# A nanobody against Staphylococcus aureus dihydroneopterin aldolase

Target, dihydroneopterin aldolase: MQDTIFLKGMRFYGYHGALSAENEIGQIFKVDVTLKVDLSEAGRTDNVIDTVHYGEVFEEVKSIMEGKAVNLLEHLAERIANRINSQYNRVMETKVRITKENPPIPGHYDGVGIEIVRENK

Starting binder, a 121-residue nanobody (VHH): EVQLLESGGGLVQPGGSLRLSCAASGFTVGSYGMSWVRQAPGKGPEWVSGILKYSNGAYYADSVKGRFTISRDNSKNTLYLQMNSLRAEDTAVYYCARGRQPDEKPGFEYRGQGTLVTVSS

The predicted pose of the binder on its target:
Amino acid sequence: MQDTIFLKGMRFYGYHGALSAENEIGQIFKVDVTLKVDLSEAGRTDNVIDTVHYGEVFEEVKSIMEGKAVNLLEHLAERIANRINSQYNRVMETKVRITKENPPIPGHYDGVGIEIVRENK
Amino acid sequence: EVQLLESGGGLVQPGGSLRLSCAASGFTVGSYGMSWVRQAPGKGPEWVSGILKYSNGAYYADSVKGRFTISRDNSKNTLYLQMNSLRAEDTAVYYCARGRQPDEKPGFEYRGQGTLVTVSS
Repeated sequence: MQDTIFLKGMRFYGYHGALSAENEIGQIFKVDVTLKVDLSEAGRTDNVIDTVHYGEVFEEVKSIMEGKAVNLLEHLAERIANRINSQYNRVMETKVRITKENPPIPGHYDGVGIEIVRENK
Repeated sequence: EVQLLESGGGLVQPGGSLRLSCAASGFTVGSYGMSWVRQAPGKGPEWVSGILKYSNGAYYADSVKGRFTISRDNSKNTLYLQMNSLRAEDTAVYYCARGRQPDEKPGFEYRGQGTLVTVSS
């Protein structure tokens, strides 16, 4: 099955990171989430109960990204994937990409980040 | 009670200058990392600049580097953003933000209502 729901380019201001400057001045984190969900029933019924509400998913992502600061992007992404997988039985797999767009370090990047994939089992 | 009040916004022509102020109360501005964050209409937040506590360093987003200068005046408990060579893409509501405390949620509780900067002919 290849059907997906996606939330792209969600932006949150936070203080996550292992570097002191990251904790003191913060930065923007871009989050992309892709969910494998069978969309055929909702496509047939036109009923919101037959799919996953992406507005609710956004609020779950927001609560984690704007919560207590953590050291690693890997930890944030793991918490997001676990939260979504546990709350939405229809989700078969959650992909999370987190990007630091302006880390407070010298360099010329469009961003640095991580991406994880977690099956809902 | 922590409060931040931004001011100094307005309408300015491209190439012009503005100085934004952030009056702080409830804490000593020099003892915290401080940041400027902006939000353009219909877009997510964008980090602009940050200054480390005790003036240990200043950082800028690539989009504003060389044009904007962050500073503070501890005697007035005020953070500043000097904005030169303004461009249309600098149009946004500008917020100041205080850096992280242990176990505090970063985000909107430690920023003011913002000041609008409009760069237009």

Residues are numbered sequentially along each chain, not by an antibody scheme. All structures and changes in binding described here were computed, and none was measured.

The site on the target combined the aromatic rings of Tyr13 and Tyr15, the hydrophobic strand residue Ile28, and a helical stretch carrying Ala21, Asn23, Glu24 and Ile25. Loops around Lys68 and Pro104 completed it.

In the starting model, binder Ser35 in CDR1 hydrogen-bonded to target Tyr13 and the Ile25 backbone. Framework residues Val37, Pro45 and Trp47 together covered target Tyr13, Ile28 and Asn102. In CDR2, Leu52, Lys53 and Tyr59 lay against the helical stretch, while CDR3 reached target Tyr15 through Arg98 and Arg100. Each variant was built on and compared with the best design so far, called the parent sequence.

## 1. G57K/P106D/F108M

The predicted effect of G57K/P106D/F108M was positive, and this variant became the parent sequence. None of the new side chains, in CDR2 and CDR3, held a steady contact, and of the old ones only Pro106 had grazed the target, at Gly67. The gains appeared elsewhere: binder Trp47 met target Ile28 and hydrogen-bonded to the Ile25 backbone, and binder Ala97 settled against target Tyr13. The benefit was probably indirect.

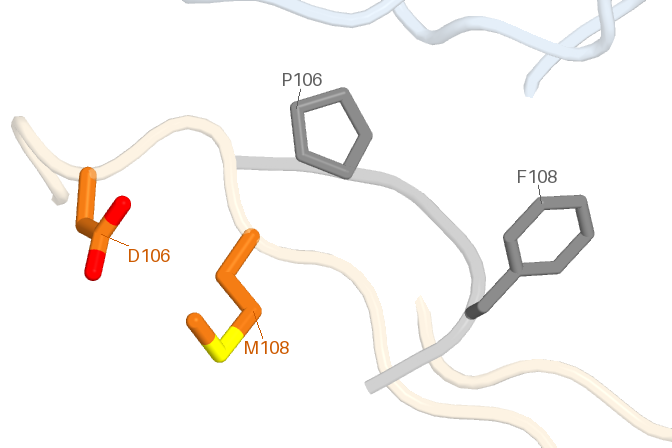
P106D and F108M, with the old binder overlaid on the new pose; close-ups show old side chains in gray, new ones in orange and target residues in blue, though none was near enough here. Only one of the repeated predictions is pictured each time, with dashes for its possible hydrogen bonds; the text counts only contacts that most of the models share.

## 2. Y32F/G99R/Q101R

Y32F/G99R/Q101R was a far poorer predicted binder, with no reliable placement on the target. Binder Tyr32 and Gln101 had made no lasting contacts, whereas Gly99 in CDR3 had sat just within reach of target Tyr15, Asn23 and Glu24. Arginine may have been too large for that space in this parent sequence.

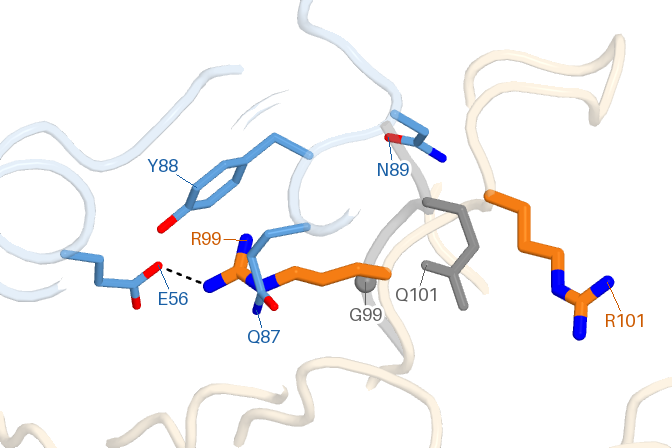
G99R and Q101R near target Glu56, Gln87, Tyr88 and Asn89, with the old binder overlaid on the new pose.

## 3. G50F/Y59A/G99L

With G50F/Y59A/G99L, the modelled interface deteriorated severely and the pose became uncertain. The binder lost the Tyr59 ring that had rested on target Ile25 and Pro104, and gained bulk at two glycines close to the helical stretch. Lost packing, crowding or both could have been responsible.

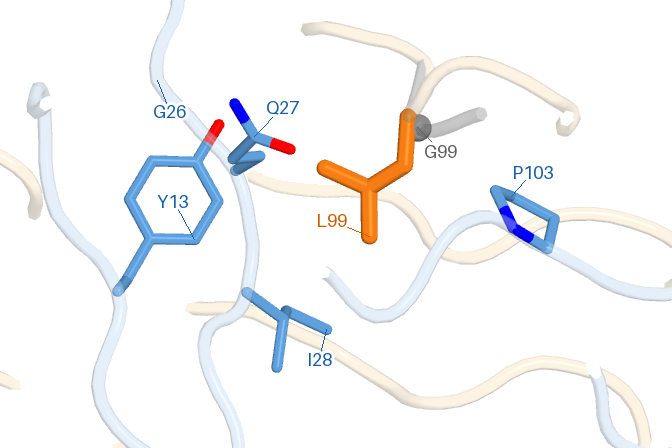
G99L near target Tyr13, Gln27 and Ile28, with the old binder overlaid on the new pose.

## 4. S31D/P102E/K105Q

S31D/P102E/K105Q left predicted binding essentially unchanged, so the parent sequence was kept. Of these binder residues, only Lys105 had brushed the target, at Lys68, and no replacement found a steady partner. Gains elsewhere, such as a hydrogen bond from binder Asp106 to the target Lys68 backbone, came with lost packing on both target tyrosines. These positions apparently tolerated a more negative charge.

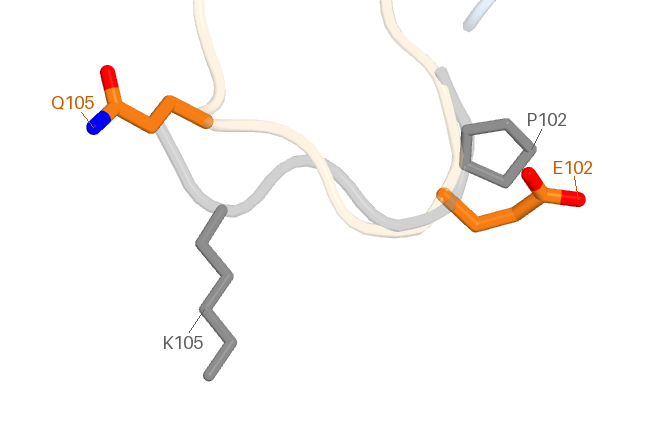
K105Q and P102E, with no target residue near enough to draw.

## 5. G33H/L52K/E109G

The predicted effect of G33H/L52K/E109G was strongly negative, leaving no trustworthy pose. Binder Leu52 had lain against target Ala21 and Glu24, and binder Glu109 against Tyr13 and Tyr15. The variant altered both residues while adding a ring at binder position 33, close to target Glu24 and Ile25, so the cause could not be isolated.

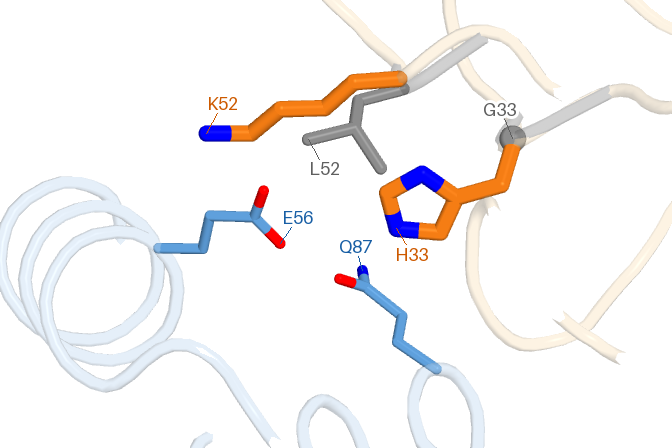
L52K and G33H near target Glu56 and Gln87, with the old binder overlaid on the new pose.

## 6. M34L/A97V/R100W

M34L/A97V/R100W gave a much poorer predicted binder that could not be placed with confidence. Binder Met34 had only skimmed the target, but Ala97 had contacted target Tyr13. Binder Arg100 had leaned on target Tyr15 and Ala69 and shared a backbone hydrogen bond with Asn23. A branched valine or a broad tryptophan may have disturbed this fit.

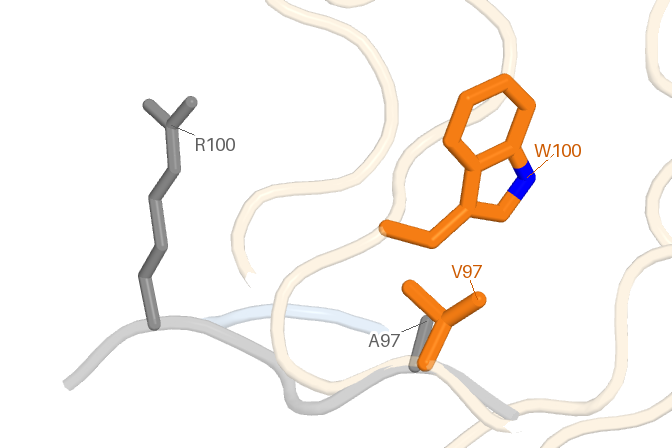
R100W and A97V, with the old binder overlaid on the new pose and no target residue near enough to draw.

## 7. M34L/G99R/P102E

With M34L/G99R/P102E, the modelled interface deteriorated sharply, and no dependable pose emerged. Binder Met34 and Gly99 had lightly touched the helical stretch, while Pro102 had no steady partner. Because P102E had been tolerated in variant 4, suspicion fell on the other replacements, at least in these surroundings.

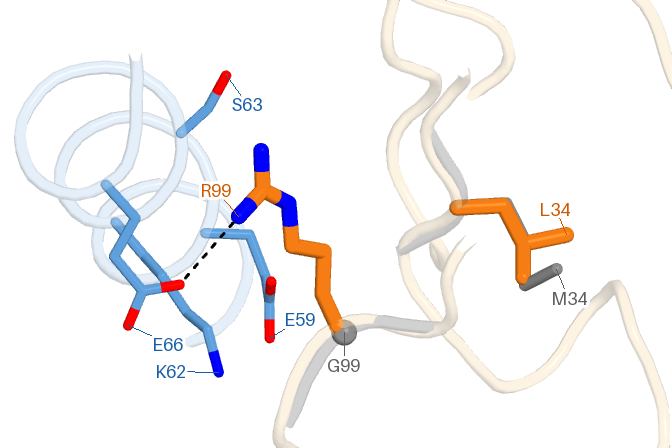
G99R and M34L near target Glu59, Lys62, Ser63 and Glu66, with the old binder overlaid on the new pose.

## 8. Q101R/K105N/E109A

Q101R/K105N/E109A had a neutral predicted effect and was not carried forward. Shortening binder Glu109 to alanine reduced its packing on target Tyr13 and Tyr15 to a faint touch on Tyr15. Binder Asn105 rested on target Lys68, Arg101 stayed free, and Trp47 exchanged partners. Gains and losses seemed to cancel.

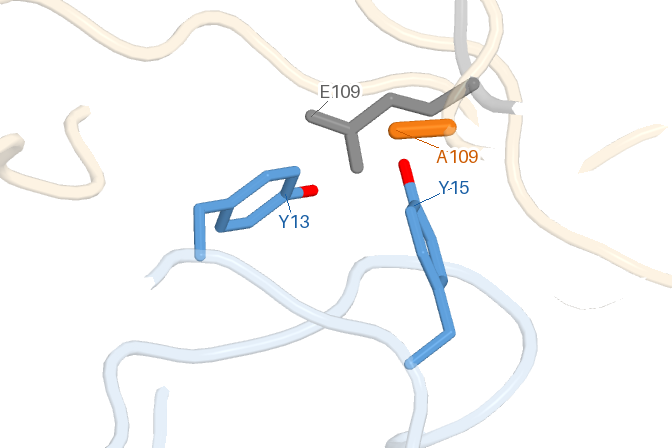
E109A beside target Tyr13 and Tyr15.

## 9. G33N/L52I/K53Y

G33N/L52I/K53Y was a far poorer predicted binder, without a credible pose. All three binder positions had bordered target Glu24, which Lys53 had held through packing and a backbone hydrogen bond. As in variant 5, a side chain at position 33 may have crowded the helix, although losing a positive charge beside the glutamate could also have mattered.

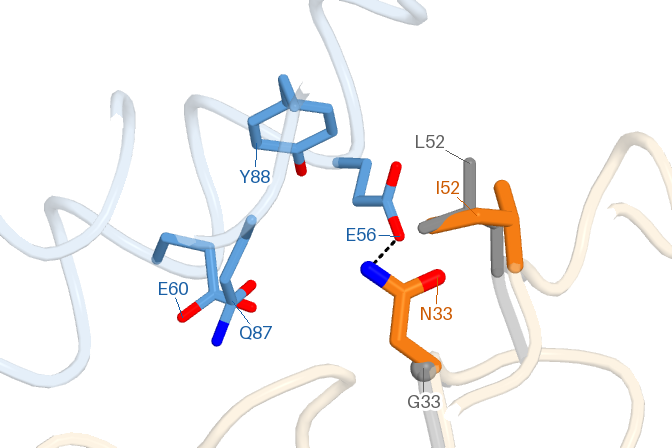
G33N and L52I near target Glu56, Glu60, Gln87 and Tyr88, with the old binder overlaid on the new pose.

## 10. K53R/A97I/G99L

For K53R/A97I/G99L, the predicted effect was negative. Binder Leu99 nestled against target Tyr13, Tyr15 and Ile25, a reasonable hydrophobic match, but the pose shifted. Binder position 53 lost target Glu24, position 97 lost Tyr13, and Ser35 lost its hydrogen bond to the Ile25 backbone. The new packing apparently did not repay the loss of established contacts.

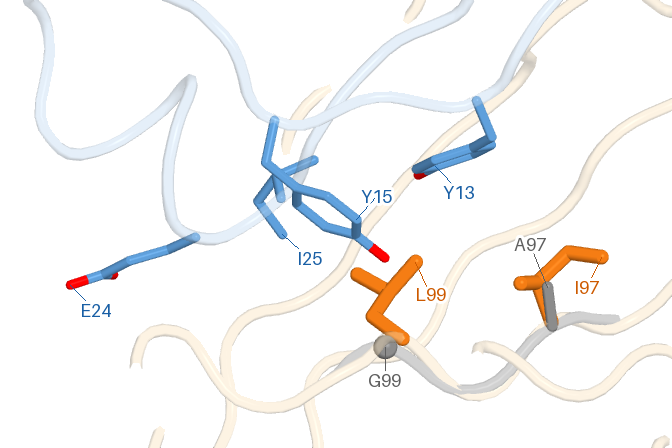
G99L and A97I near target Tyr13, Tyr15, Glu24 and Ile25, with the old binder overlaid on the new pose.

## 11. M34L/G99R/E109A

With M34L/G99R/E109A, the modelled interface improved, and the variant became the parent sequence. Where glycine had hardly reached the target, binder Arg99 lay against target Tyr15, bonded to it through its own backbone, and hydrogen-bonded to the Asn23 backbone. Arginine suits such a spot because its long chain can cover a ring while its tip donates hydrogen bonds. Binder Ala109 contacted target Tyr15 and Leu34 grazed Ile25, while binder Arg98 lost its bond to Tyr15.

Variant 7 had also carried M34L/G99R, but with P102E in place of E109A. Since positions 99 and 109 both bordered target Tyr15, trimming Glu109 plausibly made room for the arginine.

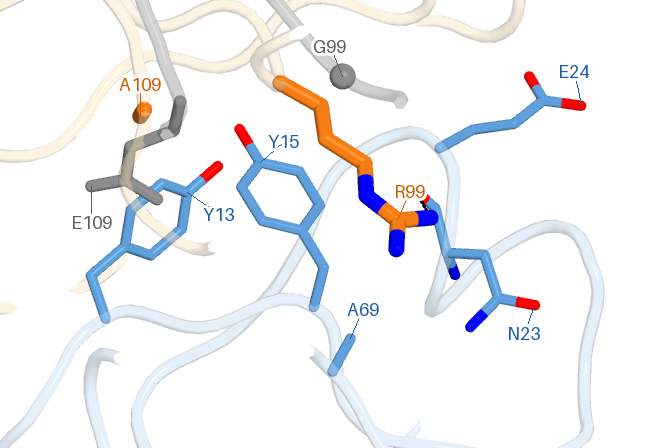
G99R and E109A among target Tyr13, Tyr15, Asn23, Glu24 and Ala69.

## 12. G30N/L52I/R99A

G30N/L52I/R99A was neither a better nor a poorer predicted binder, and the parent sequence stood. Binder Asn30 made no steady contact, and Ile52 preserved the packing on target Ala21 and Glu24. Binder Ala99 kept both interactions with target Tyr15 but lost the bond to Asn23, while Trp47 regained target Ile25 and Ile28. The arginine tip therefore seemed dispensable here.

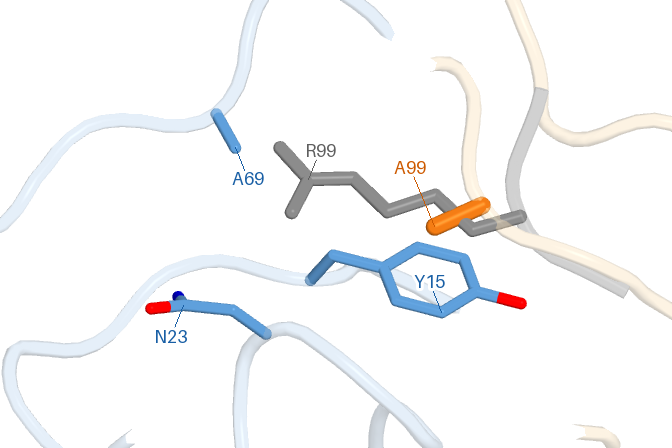
R99A beside target Tyr15, Asn23 and Ala69.

## 13. Y54K/P102D/K105N

Y54K/P102D/K105N was a better predicted binder and became the parent sequence. None of these CDR2 and CDR3 positions held a steady target contact before or after, and binder Met108 lost its packing on target Glu66. The contacts did not explain the gain.

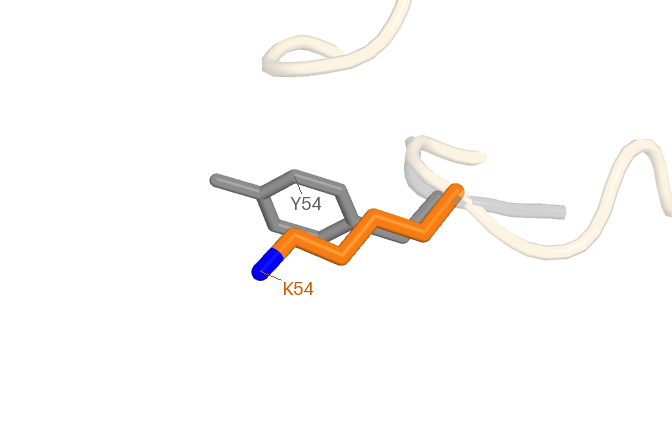
Y54K, with no target residue near enough to draw.

## 14. G33K/G50W/D106W

G33K/G50W/D106W had a strongly negative predicted effect, and the binder's position became unreliable. Binder Gly33 and Gly50 had both lain close to target Ile25, and Asp106 had skirted the target loop from Gly67 to Ala69. Echoing variants 3, 5 and 9, the result suggested little spare room at the two glycines.

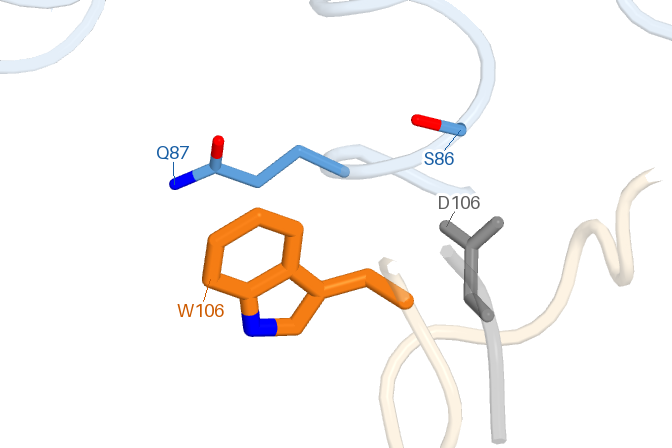
D106W near target Ser86 and Gln87, with the old binder overlaid on the new pose.

## 15. S35M/K53L/R98Y

With S35M/K53L/R98Y, the modelled interface deteriorated. Binder Met35 touched target Ile25 but, lacking serine's hydroxyl, lost the hydrogen bonds to Tyr13 and the Ile25 backbone. Binder Leu53 let go of target Glu24, and Tyr98, like the arginine before it, only brushed Tyr15. New packing elsewhere apparently failed to replace the polar contacts.

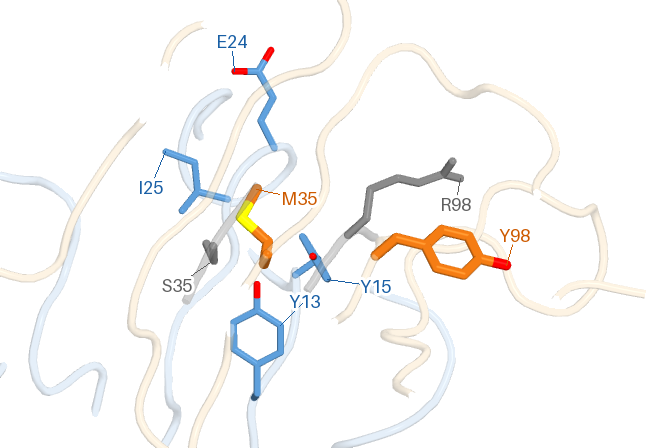
S35M and R98Y near target Tyr13, Tyr15, Glu24 and Ile25.

## The resulting design

Variant 13 was the best overall, combining the replacements of variants 1, 11 and 13. It was a far better predicted binder than the starting design, although its interface was modelled with only moderate confidence.

Final sequence: EVQLLESGGGLVQPGGSLRLSCAASGFTVGSYGLSWVRQAPGKGPEWVSGILKKSNKAYYADSVKGRFTISRDNSKNTLYLQMNSLRAEDTAVYYCARRRQDDENDGMAYRGQGTLVTVSS

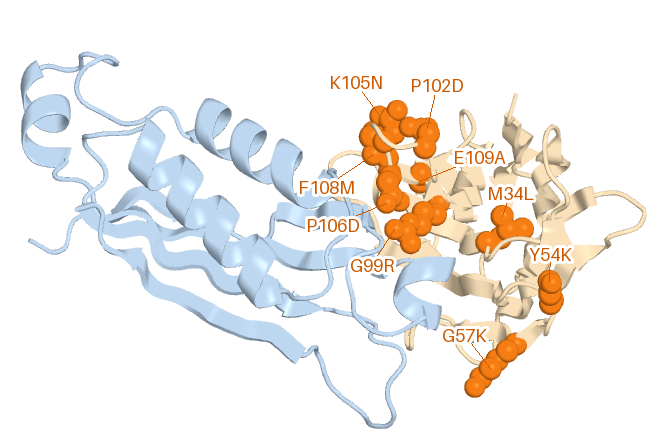
The final complex, with the target in pale blue, the binder in pale orange and side chains that differ from the start as orange spheres.

## What this target wants from a binder

The predictions favored close cover of the target's two tyrosines. Target Tyr13 took a hydrogen bond from binder Ser35 and packing from the compact Val37, Ala97 and Ala109. Target Tyr15 was served by arginine or alanine at binder position 99, alongside Ala109. Against the helical stretch, the favored binder offered an aliphatic residue at 52, lysine at 53 and an aromatic ring at 59. Its framework Pro45 and Trp47 extended the packing to target Arg11, Gln27, Ile28 and Asn102.

The predictions disfavored variants that enlarged binder Gly33, Gly50 or Ala97, replaced Ser35 or Lys53, or put bulk at 99 while Glu109 remained. Charged and polar residues were accommodated away from the contacts, at binder positions 54, 57, 102 and 105. Because every replacement was tested alongside others, these preferences remain inferences about combinations.